# Mutating a minibinder against PaiA

The target is PaiA from Lactobacillaceae: MKNTTITPVTPANLELLRNVSVETFTATFGAVNTPENLKTYLEHDLSREQLGQELVDPTATFYFLQVDGQLAGYGKLLRHAADIEIQRVYVREGFQHHGLGRQFLEFTEQVAREAGLPKVILGVWEHNDNALAFYKFMGYHRYGAHTFKLGDDPQTDYLMEKDL

The starting design is a 92-residue minibinder: QGVIFFNSFEEFREILEPLGRFLAERFAERGLEIDAESIARLLLAAYKARDDPERVREILSRAFERYGGSEEAEEAIRKIESAVKALSQQDY

Co-folded model of the target and the binder:
Amino acid sequence: MKNTTITPVTPANLELLRNVSVETFTATFGAVNTPENLKTYLEHDLSREQLGQELVDPTATFYFLQVDGQLAGYGKLLRHAADIEIQRVYVREGFQHHGLGRQFLEFTEQVAREAGLPKVILGVWEHNDNALAFYKFMGYHRYGAHTFKLGDDPQTDYLMEKDL
Amino acid sequence: QGVIFFNSFEEFREILEPLGRFLAERFAERGLEIDAESIARLLLAAYKARDDPERVREILSRAFERYGGSEEAEEAIRKIESAVKALSQQDY
């Protein structure tokens, strides 16, 4: 039986967090170019200063996910006055199909309950049908929308929430 | 293979932007002048059309049309197609 543990990332773990991000990106897109070229580029592109700023931001908390003591990935939560928002989940090579996305969502709901916060929220892209179906199954419903752009291309995120 | 989960477009954009910058440099080494934002927008358009491979190919071929179907342009198209496939491997 495999056990997942979820623990906060501290500023002392900045390099580990950065290395997991680079490794996961490289493993995901290795077929696009040689893994060495992509890895080298990302090591220069991902800023220690930016990640360091995120790690000390009082509204943001990163968490390592471990499966049987092995580092399997990480997630990011953003705490607001009345809710917690899920912003990021990365899963390392070898740990897909462990249900880590669902487990992090359930952990987030527990964090919100323990903090006395009434809801969990997230944005789900209008074209992310699998995520929309998953969060609806997990008891989330749409309450709004936000528009974001890539260049002049407007894209809609549905705002999803679950009352605890 | 690793998996980068994304829920929102904002998260998806965080994946597309560094990938676009990387590809822009690689394509420039092959004589293809297309900026990082344009590549990120191509990735987005191709991803949205991902269930129709002929449409994906049409989108990408149009973007590289000025290179006349050169070997470099065809290689670039295949790299973008591979990136779209990788983005499509998300598992919940």

The site includes a helical face of PaiA (Phe25, Phe29, Tyr41), strands bearing Val89, Val91 and Trp125, and a stretch from Phe148 to Asp157. The binder meets it with an N-terminal loop, helices 1, 2 and 4, and a C-terminal tail.

All structures and binding effects described here come from computational prediction, not laboratory measurement. Each variant is made from the best design so far, the incumbent, and compared with it.

## Ile15 to Glu

Binder Ile15, in helix 1, packs against the target's Phe25 and Phe29. With Glu here, the design is predicted to bind far worse, and no reliable complex emerges. A carboxylate probably pays heavily for leaving water to sit against aromatic rings.

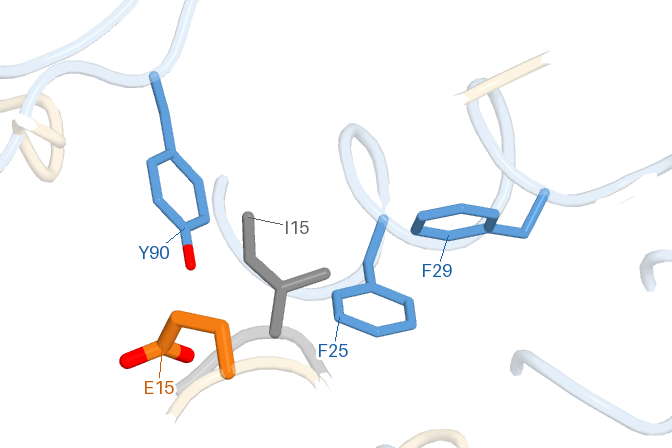
Ile15 to Glu, overlaid on the incumbent's pose near target Phe25, Phe29 and Tyr90, with the old side chain gray, the new one orange and target residues blue. Throughout, dashed lines are the polar contacts of just the one model drawn; the discussion ignores those that don't recur across predictions.

## Phe9 to Glu

Binder Phe9, early in helix 1, touches target Trp125, Phe148, Leu150 and Gln155, and its backbone hydrogen-bonds to Asp157. The Glu variant scores far below the incumbent. Its placement is uncertain, but the likely cost is exchanging a well-packed ring for a negative charge near the target's aspartate.

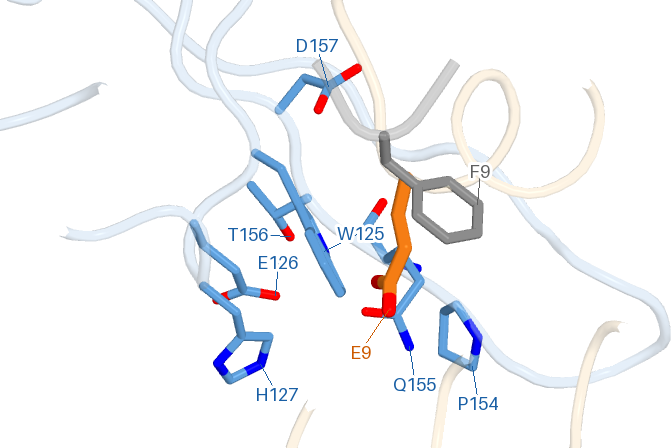
Phe9 to Glu, overlaid on the incumbent's pose near target Trp125, Gln155 and Asp157.

## Ser82 to Tyr

In helix 4, binder Ser82 only grazes target Ala31 and Val32. Tyr is expected to make little difference. The ring now packs on both residues, and binder Arg26 reaches target Asn33, but these contacts may be too peripheral to matter. Ser stays.

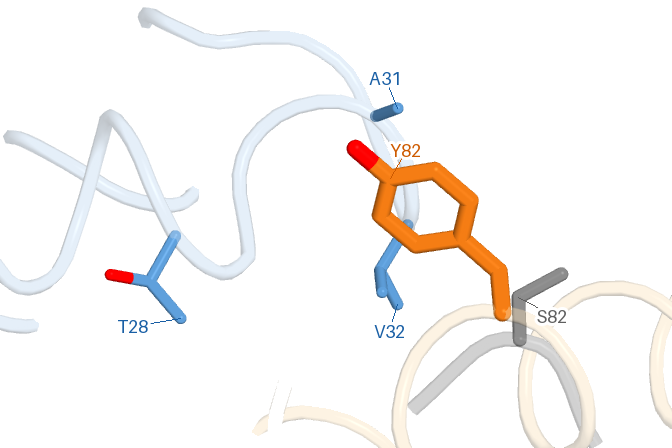
Ser82 to Tyr, with target Thr28, Ala31 and Val32.

## Gln1 to Asp

The binder's first residue, Gln1, hydrogen-bonds through its backbone to target Gln96. The Asp variant is predicted to bind better and becomes the incumbent. The backbone bond moves to target Glu93, and binder Glu37 gains packing on target Gly151. The terminus may settle more favorably, though the contacts do not show why Asp would help.

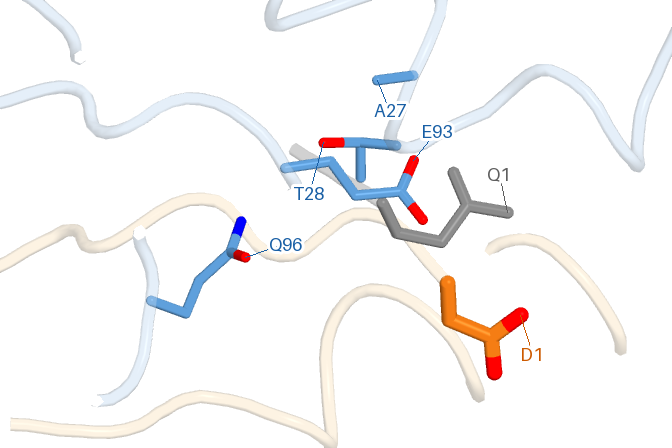
Gln1 to Asp, with target Glu93 and Gln96.

## Ser8 to Glu and Arg26 to Glu

Binder Ser8, just before helix 1, lies against target Gly123, while Arg26, within that helix, rests on target Asn33. Together the mutations are expected to hurt greatly, and they leave no dependable pose. A long, charged side chain may not fit at position 8, but the charge reversal at 26 could equally be responsible.

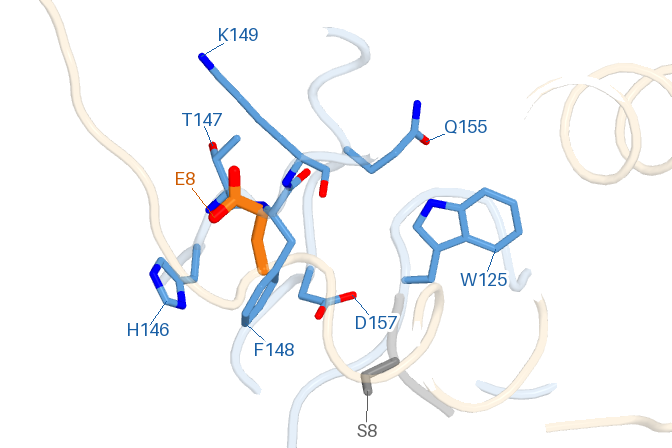
Ser8 to Glu, overlaid on the incumbent's pose near target Trp125, Phe148 and Asp157.

## Asp1 to Lys and Leu19 to His

Binder Asp1 makes its backbone bond to target Glu93, and Leu19, in helix 1, packs on target Phe25 and Phe29. This pair is far inferior by the score, with no trustworthy binding mode. Polar His plausibly suits the aromatic patch poorly, although its effect cannot be separated from that of Lys1.

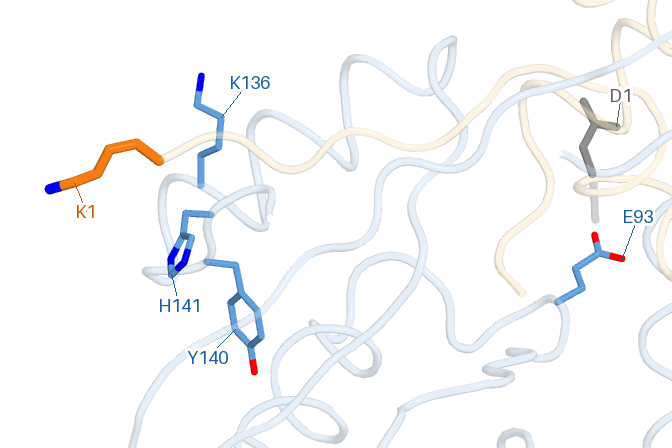
Asp1 to Lys, overlaid on the incumbent's pose, with target Glu93, Lys136, Tyr140 and His141.

## Lys48 to Leu

Binder Lys48, in helix 2, lies against target Trp125 and His127. The Leu variant scores below the incumbent. Leu keeps both contacts, but amid shifts elsewhere, binder Glu10 approaches the like-charged target Asp157 and binder Leu87 leaves target Phe29. Lysine may suit this spot because it offers both a hydrocarbon stem for packing and a positive tip near an acidic region.

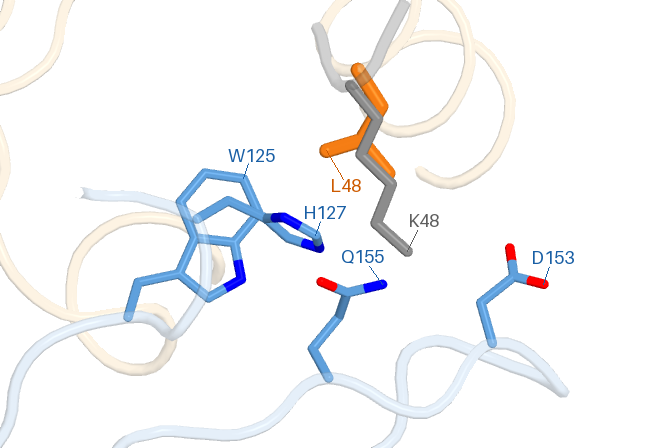
Lys48 to Leu, with target Trp125, His127, Asp153 and Gln155.

## Phe22 to Ile and Asp91 to Lys

Binder Phe22, in helix 1, packs on target Asn33, Asn37, Leu38 and Tyr41, while Asp91, in the tail, hydrogen-bonds to target His97. The variant scores about level with the incumbent and is not kept. Ile retains the packing except on Asn37, and Lys only brushes His97. Neither the ring nor those hydrogen bonds appear essential, unless opposing effects cancel.

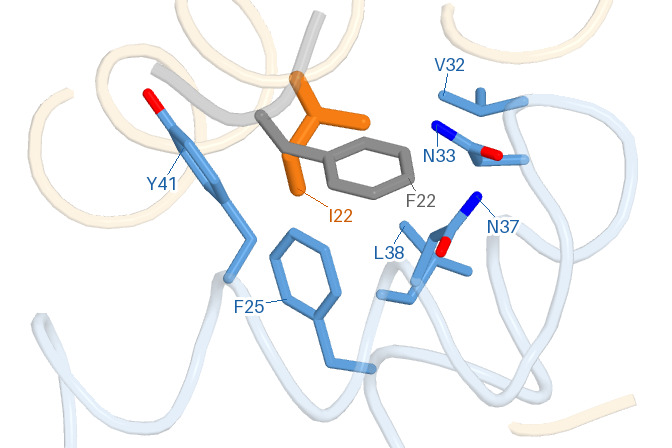
Phe22 to Ile, with target Asn33, Asn37, Leu38 and Tyr41.

## Ser8 to Arg and Leu44 to His

Binder Ser8 sits against target Gly123, and Leu44, in helix 2, packs on target Trp125, Leu150 and Gln155. Predicted binding is far worse, and the binder cannot be placed with confidence. His may disrupt a hydrophobic cluster. Position 8 may also be too cramped for either Arg or Glu, but neither is tested alone.

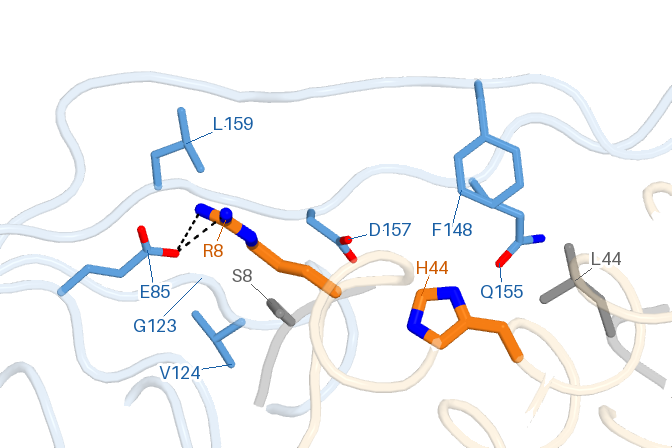
Ser8 to Arg and Leu44 to His, overlaid on the incumbent's pose near target Gly123, Phe148, Gln155 and Asp157.

## Phe12 to Met and Glu37 to Asn

Binder Phe12, in helix 1, touches target Trp125, and Glu37, in helix 2, touches target Gly151. The mutations are expected to leave binding roughly unchanged, so the incumbent stands. Both new residues keep the same partners. Flexible, nonpolar Met can probably substitute for the ring, and the contact with Gly151 seems not to need a charge.

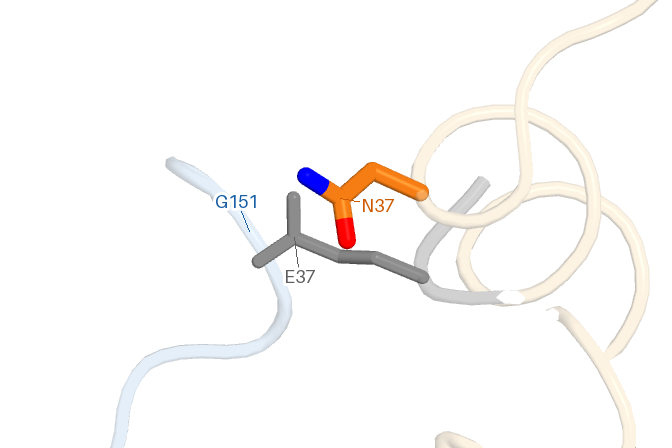
Glu37 to Asn, with target Gly151.

## Leu87 to Met

Binder Leu87, in helix 4, packs on target Phe29. By the score, Met is neither superior nor inferior, and Leu remains. Met reaches the same ring, as might be expected of a hydrophobic side chain of similar size.

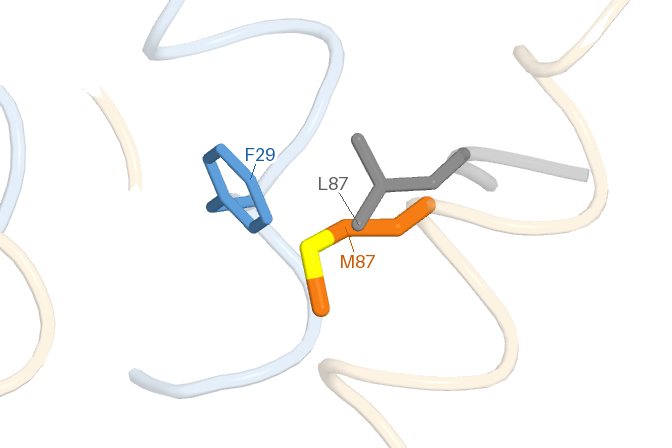
Leu87 to Met, with target Phe29.

## Asn7 to Gln and Ala83 to Leu

Binder Asn7, in the N-terminal loop, packs on target Leu122 and Tyr135 and hydrogen-bonds to Trp125, Asn128 and Tyr135. Binder Ala83, in helix 4, scarcely reaches target Phe29 and Val32. This variant scores above the incumbent and replaces it, carrying both mutations forward with Asp1.

Gln7 gives up Leu122 but keeps the hydrogen bonds and adds one to the backbone of target Ile86. Leu83 packs on target Phe29. The loop also adjusts, bringing binder Asp1 against target His97 and binder Ile4 against target Val89. Longer polar reach and a filled hydrophobic gap are both plausible benefits, but their shares are unknown.

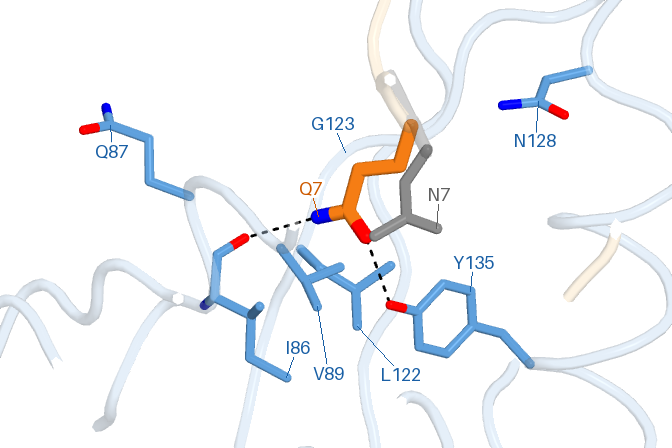
Asn7 to Gln, with target Ile86, Leu122, Asn128 and Tyr135.

## Gln90 to Asn

Binder Gln90, in the tail, makes only glancing contact with target Asn128. Shortening it to Asn is expected to hurt, so Gln stays. The new residue merely skims target Thr28, which explains little. The effect may be indirect, since binder Ile4 loses its packing and backbone bond with target Val91, and binder Asp1 leaves target His97.

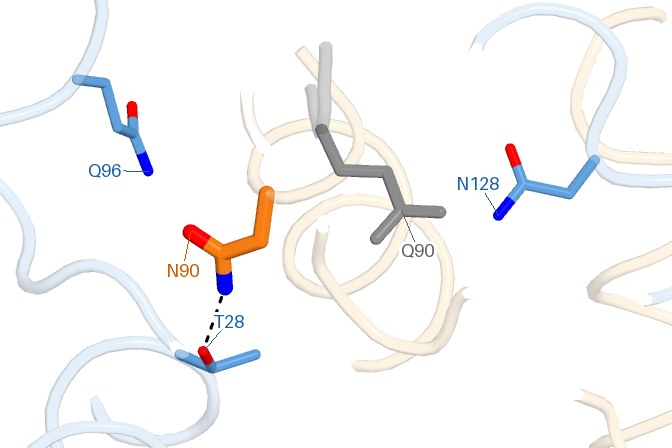
Gln90 to Asn, with target Thr28, Gln96 and Asn128.

## Arg41 to Phe and Leu83 to Ala

Binder Arg41, in helix 2, rests on target Leu150, and binder Leu83 on target Phe29. The variant is predicted to bind far worse. The pose shifts: Phe41 meets target Asp153 instead, Ala83 hardly reaches Phe29, and binder Ile4 loses its hold on target Val89 and Val91. Lost packing at either mutated position could be the cause, so this does not isolate the value of Leu83.

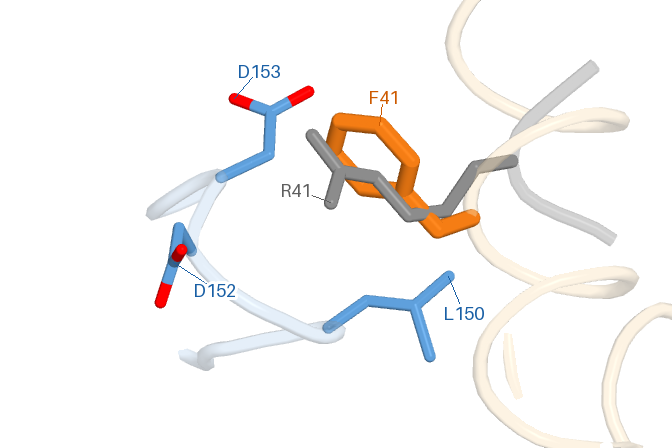
Arg41 to Phe, with target Leu150, Asp152 and Asp153.

## Phe6 to Leu

Binder Phe6, in the N-terminal loop, packs on target Trp125 and makes a backbone hydrogen bond to Asn128. The Leu variant is far inferior by the score. The hydrogen bond survives, but the Trp125 packing disappears. Binder Asp1 also leaves target His97 and sits near the like-charged Glu93. The aromatic ring probably anchors the loop in a way that smaller Leu cannot.

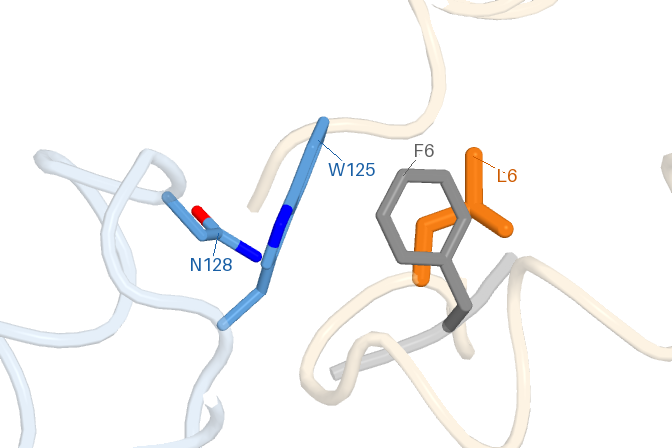
Phe6 to Leu, with target Trp125 and Asn128.

## The resulting design

The best design overall carries Gln1 to Asp, Asn7 to Gln and Ala83 to Leu. It is predicted to bind far better than the starting design, with a confidently modelled interface.

Its sequence is: DGVIFFQSFEEFREILEPLGRFLAERFAERGLEIDAESIARLLLAAYKARDDPERVREILSRAFERYGGSEEAEEAIRKIESLVKALSQQDY

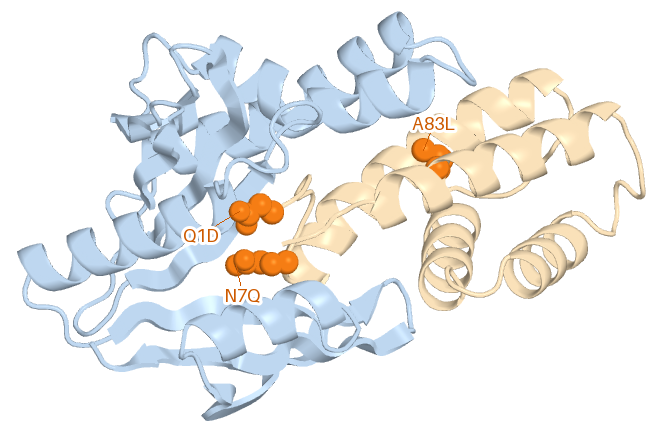
The final complex, with the target pale blue, the binder pale orange and the side chains that differ from the start shown as orange spheres.

## What PaiA wants from a binder

The predictions favor nonpolar packing on two target patches. Around Trp125, Phe148 and Leu150, they favor Phe at binder positions 6 and 9 and, less certainly, Leu at 44. Against Phe25 and Phe29, they favor hydrophobic side chains at binder position 15 and probably at 19 and 83. Met appears tolerable at 12 and 87, as does Ile at 22.

They also favor an N-terminal loop that hydrogen-bonds along the target. In the final model, binder Asp1 bonds to target His97 and Gly99, Ile4 pairs with the backbone of target Val91, and Gln7 links target Ile86, Trp125, Asn128 and Tyr135. Binder Lys48 is preferred to Leu, and Gln90 to Asn.

The clearest things to avoid, by these predictions, are Glu at binder position 9 or 15 and replacing the ring at 6 with Leu. Long, charged side chains at 8, His at 19 or 44, and Phe at 41 are also suspect, though each appears only alongside another mutation.